The target was a MarR family transcriptional regulator from Chloroflexota: MARKSQEERLERIYETVEQNPGKKPGFLARLLGLERSEVTRALPALEERGLFVSEDEKGGLWPFSKRT

The starting binder was a nanobody of 116 residues: QVQLQESGGGLVQPGGSLRLSCAASGDVSSIKAMGWYRQSPGKQRELVATINSSGNTNHVYSVKGRFTISRENAKNAWYLQMNSLKPEDTGVYYCHARLTILEHSWGQGTQVTVSS

The predicted pose of the binder on its target:
């Protein structure tokens, strides 16, 4: 149960990055009803699953590599 | 698991158009999101556009108004319509399917070259 709930949250966070590329963690957290720290702490767990999230110069989050 | 095959790449002059296709097979009904990414020589793979299972799309700024991601449900196919192509759009284009955070797949890529 705890493991499934954690994976569901990770999926919601990753999908939100996919749909809002270049947005900052605080913006994404507000969309999700989460704290900013819950978004940022999820990023290593997503990376362990091969779902990389990169950060641009302004702190915006992108799936895999940032846009340049 | 899902297998992806891109097609539709090629050589085109600046200002031209191409339509990329991504055909999916396997557990297609479990796909939650599809995306197109591109990789130029010497650079990392970068996002171009995404579409989720509800049909919501996002396009990065550099392609907005020129490229359109879409899905044809009856054929389990996704497309990237690329208009007004520029030399900087040159690269290998990959489709990406996400089923869960534990299961996602890449296609093998299709080359797009924009050159006069």
């Amino acid at each position: 149960m705890a493991r499934k709930s954690q994976e569901e949250r990770l999926e919601r966070i990753y999908e939100t990055v996919e749909q809002n590329p270049g947005k900052k963690p605080g913006f994404l957290a507000r969309l999700l009803g989460l704290e900013r720290s819950e978004v940022t702490r999820a990023l290593p767990a997503l990376e362990e699953r091969g779902l990389f999230v990169s950060e641009d110069e302004k702190g915006g989050l992108w799936p895999f590599s940032k846009r340049t | 698991q899902v297998q992806l095959q891109e097609s539709g790449g090629g050589l085109v002059q600046p200002g031209g158009s191409l339509r990329l296709s991504c055909a999916a097979s396997g557990d297609v009904s479990s796909i939650k999101a599809m995306g197109w990414y591109r990789q130029s020589p010497g650079k990392q793979r970068e996002l171009v556009a995404t579409i989720n299972s509800s049909g919501n799309t996002n396009h990065v700024y550099s392609v907005k108004g020129r490229f359109t991601i879409s899905r044809e449900n009856a054929k389990n196919a996704w497309y990237l319509q690329m208009n007004s192509l520029k030399p900087e759009d040159t690269g290998v284009y990959y489709c990406h399917a996400r089923l869960t955070i534990l299961e996602h797949s890449w296609g093998q890529g299709t080359q797009v070259t924009v050159s006069s």

Numbering runs sequentially along each chain rather than following an antibody scheme, and every substitution is in the binder. All structures and binding outcomes here came from computational prediction, not measurement.

The site included an acidic helical stretch of the target (E7, L10, E11, Y14, E15, E18 and Q19), P21 just beyond it, a patch around R49, G50 and L51, and a segment from W62 to R67. The binder's CDR1 and CDR2 met the acidic stretch, while CDR3 reached across to R49 and L51. Framework residues Y37, L47 and W106 lay against the target's P21, P63 and F64. Each candidate was made from the working design, the best so far, and compared with it.

## Candidate 1

L102->Q and H104->Y changed CDR3. L102 had rested on target R49, while H104 had hydrogen-bonded to that residue's backbone and touched G50 and L51. The pair was expected to reduce affinity. Y104 kept the histidine's contacts, but Q102 only grazed target E7 and R49. Lost packing may have outweighed a new salt bridge from binder R98 to target E11.

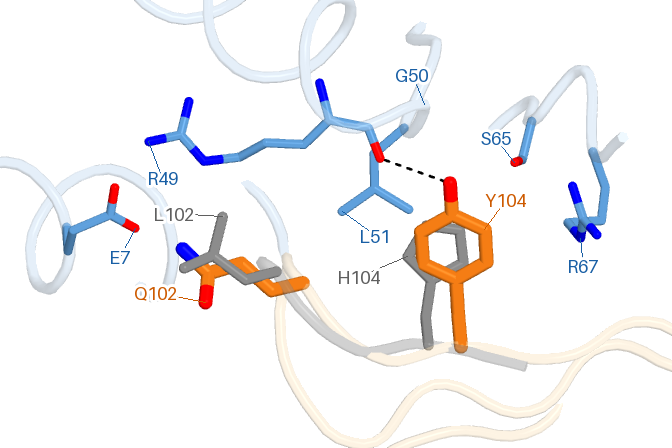
H104->Y and L102->Q are shown near target E7, R49, G50 and L51, with old side chains gray, new ones orange and target residues blue. Dashes in these pictures mark polar contacts in a single prediction; only those that persist from model to model count as bonds in the text.

## Candidate 2

This candidate combined N58->I in CDR2 with T100->N and I101->V in CDR3. N58 had touched target P21 and hydrogen-bonded to the Q19 backbone, T100 had skimmed E11, and I101 had lain among E7, L10, E11, R49 and L51.

The combination was computed to be favorable and became the working design. I58 packed against target Q19 and P21, V101 kept the same neighbors, and N100 remained peripheral. Binder R98 gained packing on target L51 and lost it on E18. Better nonpolar fit may have compensated for several lost hydrogen bonds, though no substitution could be credited alone.

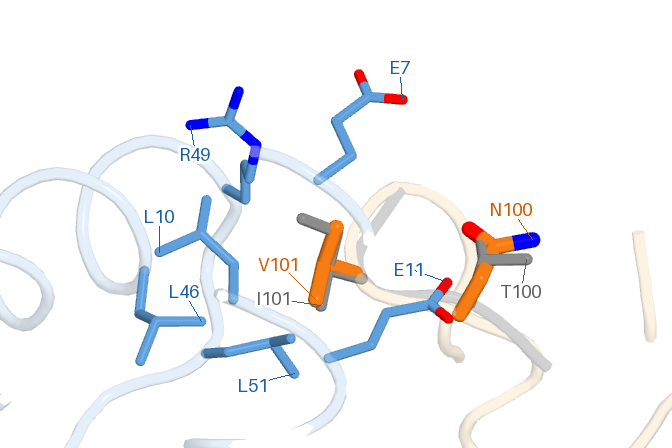
I101->V and T100->N are shown with target L10, E11, R49 and L51.

## Candidate 3

A33->L, I58->F and R98->Y enlarged two side chains and removed a charge. A33 had just reached target E18, I58 had covered Q19 and P21, and R98 had lain against Y14 and L51 while forming a salt bridge with E18. A large loss of affinity was predicted, with no reliable binding arrangement. Tyrosine could not replace the ion pair, and the added bulk may have caused crowding.

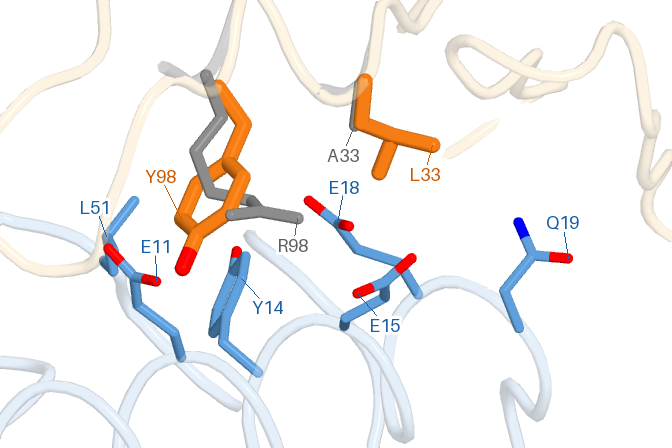
R98->Y and A33->L are overlaid on the earlier design's pose near target Y14, E18 and L51.

## Candidate 4

I58->A, R98->N and L102->G shortened three side chains, which had contacted target Q19 and P21; Y14, E18 and L51; and E7 and R49, respectively. This was computed to be highly unfavorable. The binder could not be placed with confidence, plausibly because packing and a salt bridge were removed together.

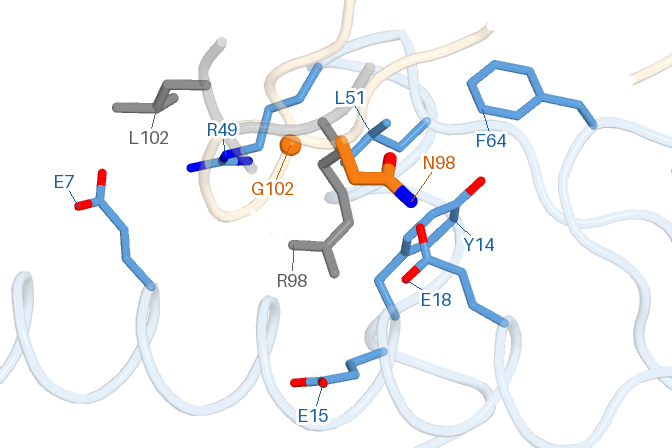
R98->N and L102->G are overlaid on the earlier design's pose near target Y14, E18 and R49.

## Candidate 5

A33->D and R98->Y altered two residues facing target E18, one at the fringe and one in a salt bridge. Affinity was expected to fall sharply, and no dependable complex emerged. Adding a negative charge while removing a positive one probably suited this acidic helix poorly.

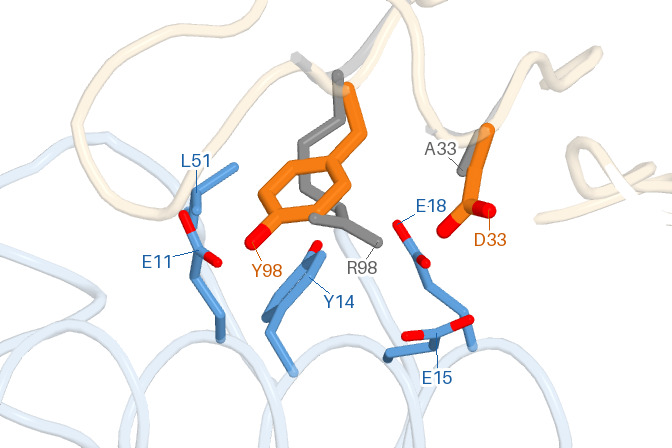
R98->Y and A33->D are overlaid on the earlier design's pose beside target E11, E15 and E18.

## Candidate 6

N52->K replaced a CDR2 residue resting on target Q19, and N100->S changed one that brushed E11 and L51. Together they were expected to reduce affinity greatly. K52 kept Q19 and formed a salt bridge with target E15, and S100 still grazed E11, but binder H96 lost target F64. An extra ion pair was evidently no guarantee of improvement, perhaps because exposed charges are already well solvated.

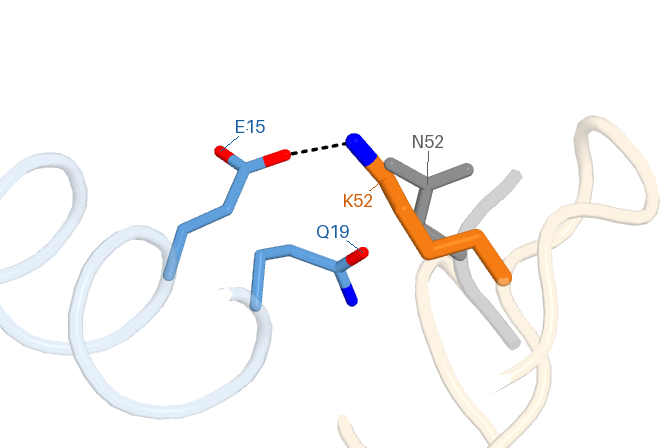
N52->K is shown with target E15 and Q19.

## Candidate 7

N52->F came with L102->D. The asparagine had touched target Q19, and the leucine had lain against E7 and R49.

The pair was expected to enhance affinity, and both substitutions joined the working design. F52 spread across target E18 and Q19, and binder R98 regained its packing on E18. D102 formed a salt bridge with target R49, although it also sat near the like charge of E7. An aromatic ring can cover the nonpolar stems of glutamate and glutamine, so either that packing or the new ion pair could explain the gain.

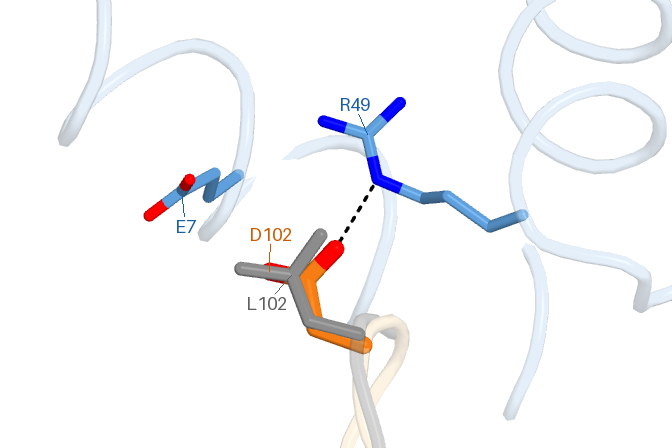
L102->D is shown with target E7 and R49.

## Candidate 8

A33->P, F52->M and R98->W surrounded target E18. A33 had grazed it, F52 had covered it along with Q19, and R98 now bridged both E11 and E18 while touching Y14 and L51. The set was computed to be very unfavorable, leaving the binder's placement uncertain. Tryptophan offered surface but no charge, and proline may have strained CDR1.

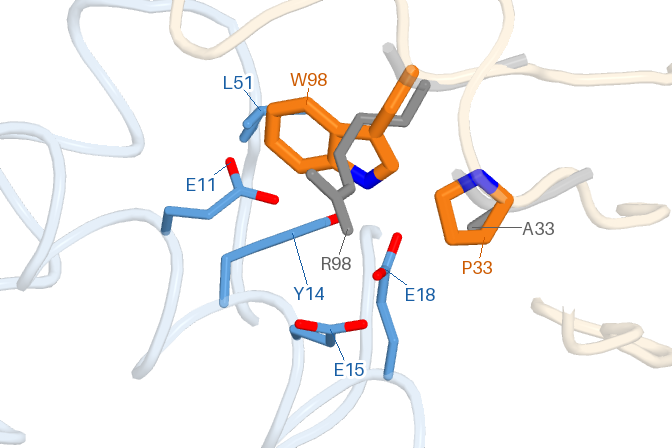
R98->W and A33->P are overlaid on the earlier design's pose near target E11, Y14 and E18.

## Candidate 9

F52->Y and I58->S added hydroxyl groups where the binder had packed on target E18, Q19 and P21. Predicted affinity dropped steeply. Y52 hydrogen-bonded to target E18 and touched E15 and Q19, but S58 hardly reached the target. Binder L47 also lost target P21, and binder H96 lost F64. The new hydrogen bond apparently could not repay the lost nonpolar contact.

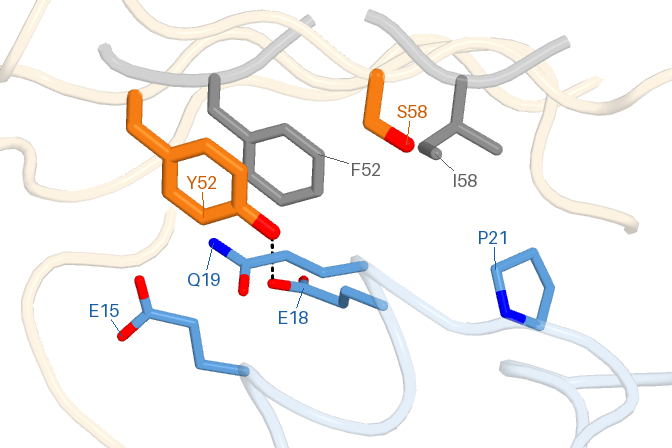
F52->Y and I58->S are shown with target E15, E18, Q19 and P21.

## Candidate 10

Next came I58->Y, N100->T and D102->S. I58 had covered target Q19 and P21, N100 had skimmed E11, and D102 had paired with R49. The result was computed to be strongly unfavorable. Y58 lay against target W62 instead, S102 hydrogen-bonded to E7, and T100 stayed marginal. Binder Y37 and L47 lost target P63 and P21, respectively. Giving up both the proline contacts and the R49 salt bridge was a likely cause.

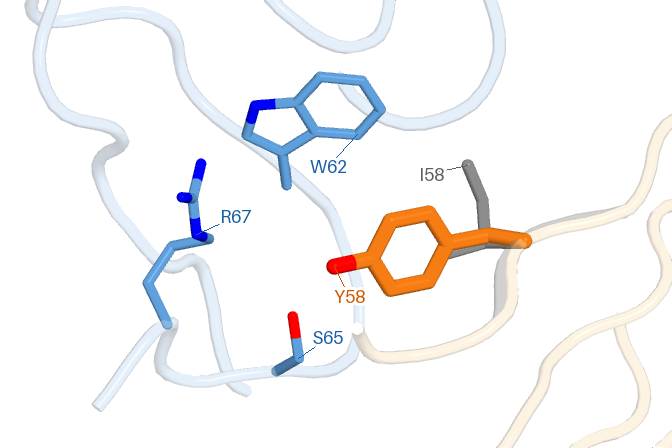
I58->Y is shown near target W62, S65 and R67, with the old binder overlaid on the new pose.

## Candidate 11

S54->N, L99->E and E103->R changed residues with no consistent target contact. Affinity was expected to stay about the same, so the working design was retained. E99 just reached target E11 and the others remained clear, which probably explained why even a charge reversal mattered little.

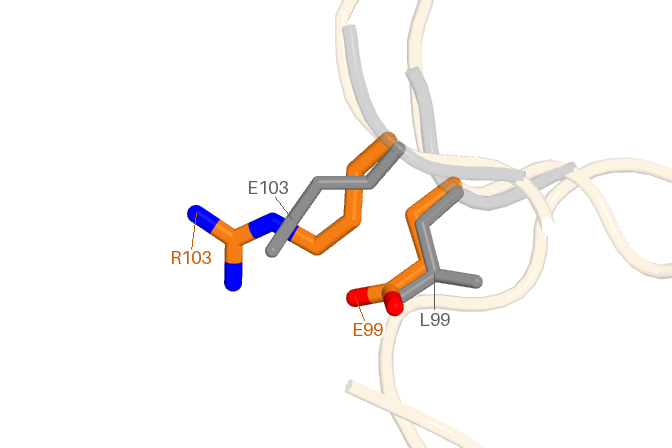
L99->E and E103->R are shown with no target residue close enough to draw.

## Candidate 12

F52->I and R98->L changed residues sharing target E18, and H104->Y changed the one bonded to the target R49 backbone. The trio was expected to reduce affinity severely, and gave no trustworthy binding geometry. Leucine could supply nonpolar surface but neither of the arginine's salt bridges, one plausible reason.

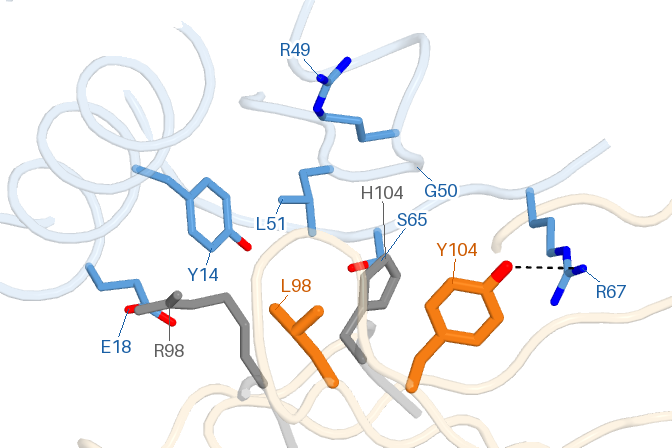
R98->L and H104->Y are shown with target Y14, E18, R49 and L51.

## Candidate 13

F52->M, I58->R and R98->S replaced the side chains covering target E18, Q19 and P21 and bridging to E11 and E18. The computed effect was highly unfavorable, and the complex was poorly defined. An arginine at binder position 58 apparently could not stand in for the one removed from 98.

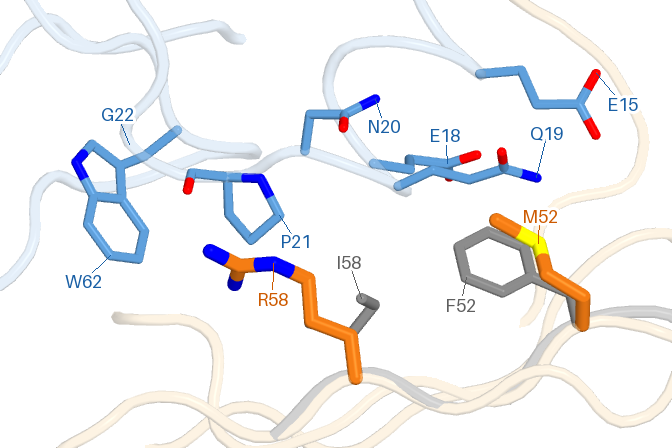
I58->R and F52->M are overlaid on the earlier design's pose near target E18, Q19 and P21.

## Candidate 14

N100->L altered a fringe contact with target E11, and H104->R replaced the ring against R49, G50 and L51. A major decline in affinity was predicted, without a credible docked structure. A positive charge near target R49 may have been repelled, though the leucine could also have contributed.

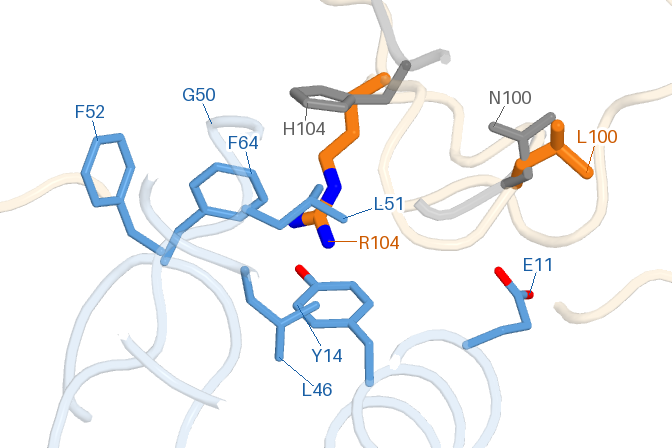
H104->R and N100->L are overlaid on the earlier design's pose near target E11, G50 and L51.

## Candidate 15

N100->Y and H104->Y put tyrosines at the same positions, which had faced target E11 and the R49 to L51 patch. This pairing was computed to be very unfavorable, with no secure placement. Y104 had kept its contacts in candidate 1, so the trouble may have involved Y100 or the since-altered surroundings.

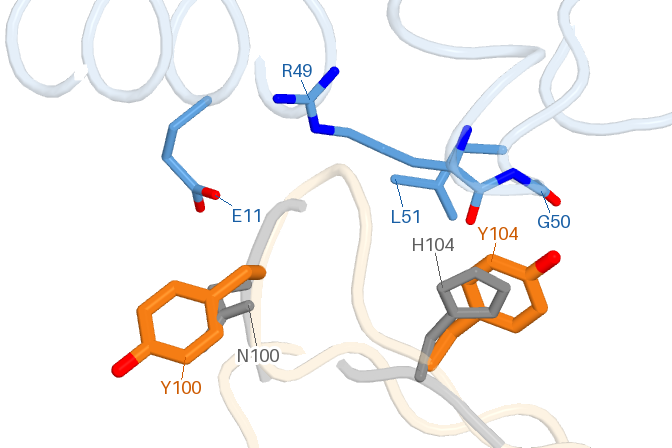
H104->Y and N100->Y are overlaid on the earlier design's pose near target E11, R49 and L51.

## Candidate 16

F52->H, R98->K and V101->I were chemically conservative. F52 had covered target E18 and Q19, R98 had bridged E11 and E18, and V101 had nestled among L10, E11, L46, R49 and L51. Affinity was expected to fall drastically, and the binding mode was unresolved. Isoleucine had fitted in the starting design, which cast suspicion on the other two. Lysine keeps the charge but lacks arginine's broad, flat hydrogen-bonding group.

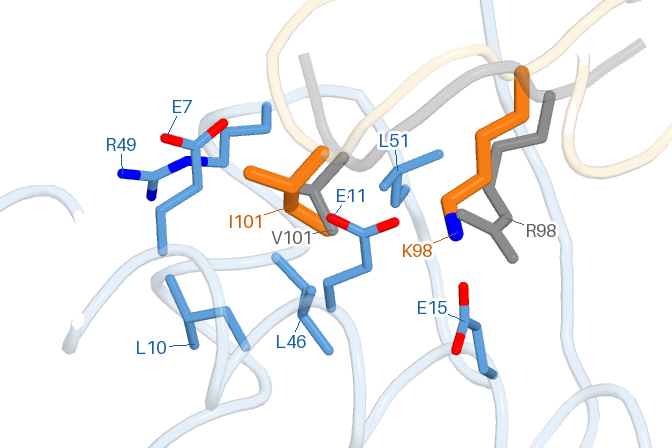
V101->I and R98->K are shown with target L10, E11, R49 and L51.

## Candidate 17

K32->R and N100->G both concerned target E11, which K32 had held in a salt bridge and N100 had merely brushed. They were computed to be strongly unfavorable, yielding no convincing complex. The earlier contacts did not explain this, although glycine might have loosened CDR3.

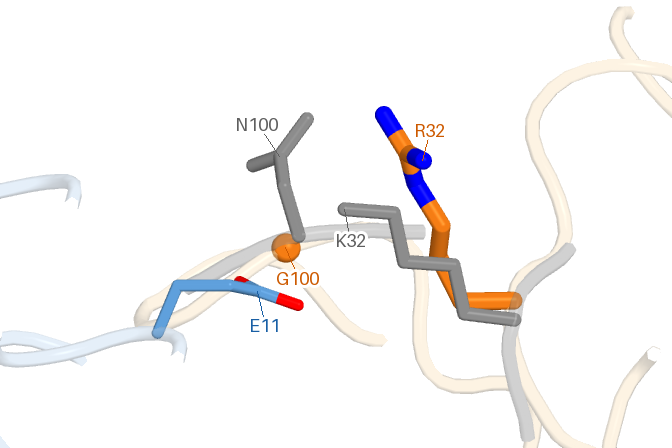
K32->R and N100->G are overlaid on the earlier design's pose beside target E11.

## Candidate 18

N100->R, V101->H and D102->P rewrote the CDR3 stretch that had skimmed target E11, packed among L10, L46 and L51, and paired with R49. The change was expected to reduce affinity substantially. The binder took a different position, with R100 on target E57, H101 against S54, E55, D56 and W62, and P102 making no lasting contact. The loop probably no longer matched its original patch.

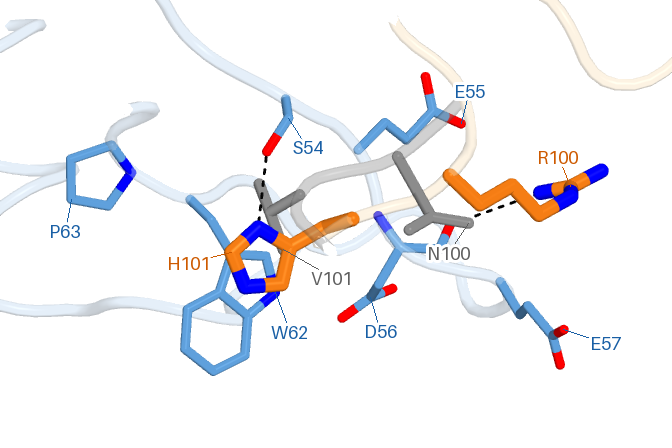
V101->H and N100->R are shown near target S54, E55, E57 and W62, with the old binder overlaid on the new pose.

## Candidate 19

F52->Q and D102->Y replaced the ring on target E18 and Q19 and the charge paired with R49. The pair was computed to be highly unfavorable. Q52 touched target E15 and Q19 and hydrogen-bonded to E18, while Y102 packed against and bonded to E7. Binder R45 lost a backbone hydrogen bond with target S65. The new polar contacts seemed poor substitutes for the ring and salt bridge.

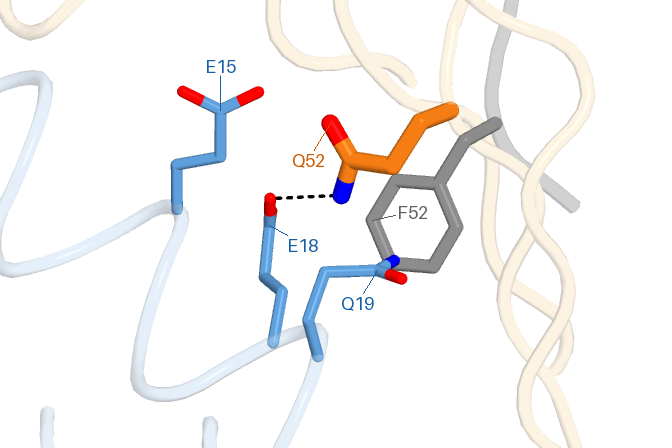
F52->Q is shown with target E15, E18 and Q19.

## The final design and the target's preferences

Candidate 7 was the best overall, carrying N52->F, N58->I, T100->N, I101->V and L102->D. It had a confidently modelled interface and was expected to enhance affinity greatly over the start.

Its sequence was: QVQLQESGGGLVQPGGSLRLSCAASGDVSSIKAMGWYRQSPGKQRELVATIFSSGNTIHVYSVKGRFTISRENAKNAWYLQMNSLKPEDTGVYYCHARLNVDEHSWGQGTQVTVSS

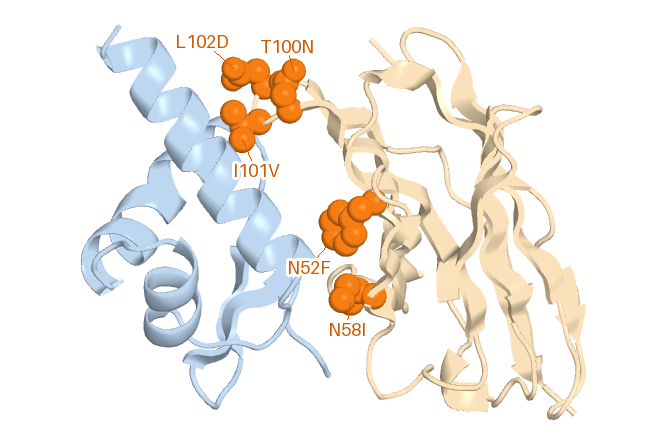
The whole final complex is shown with the target pale blue, the binder pale orange and side chains differing from the start as orange spheres.

The predictions favored positive charge facing the target's acidic helix, with binder K32 at target E11 and binder R98 spanning E11 and E18 while packing on Y14 and L51. Every candidate replacing R98, even with lysine, lost a reliable binding arrangement, although each carried other substitutions too.

They also favored nonpolar side chains of suitable size: F52 over target E18 and Q19, I58 on target Q19 and P21, and V101 among target L10, L46 and L51. Target R49 was best matched by an acidic side chain at binder position 102, with binder H104 bonding to its backbone. The framework completed the interface, with Y37, L47 and W106 joining CDR3's H96 around target P21, P63 and F64, and R45 and E46 bonding to target S65.

The predictions argued against removing the R98 charge, trading CDR2 packing for polar contacts, or rebuilding the loop around V101. Binder position 100 made little contact, yet every candidate replacing N100 fared much worse, always alongside other changes, so it could not be assumed free to vary. Positions 54, 99 and 103 appeared tolerant but offered no predicted gain.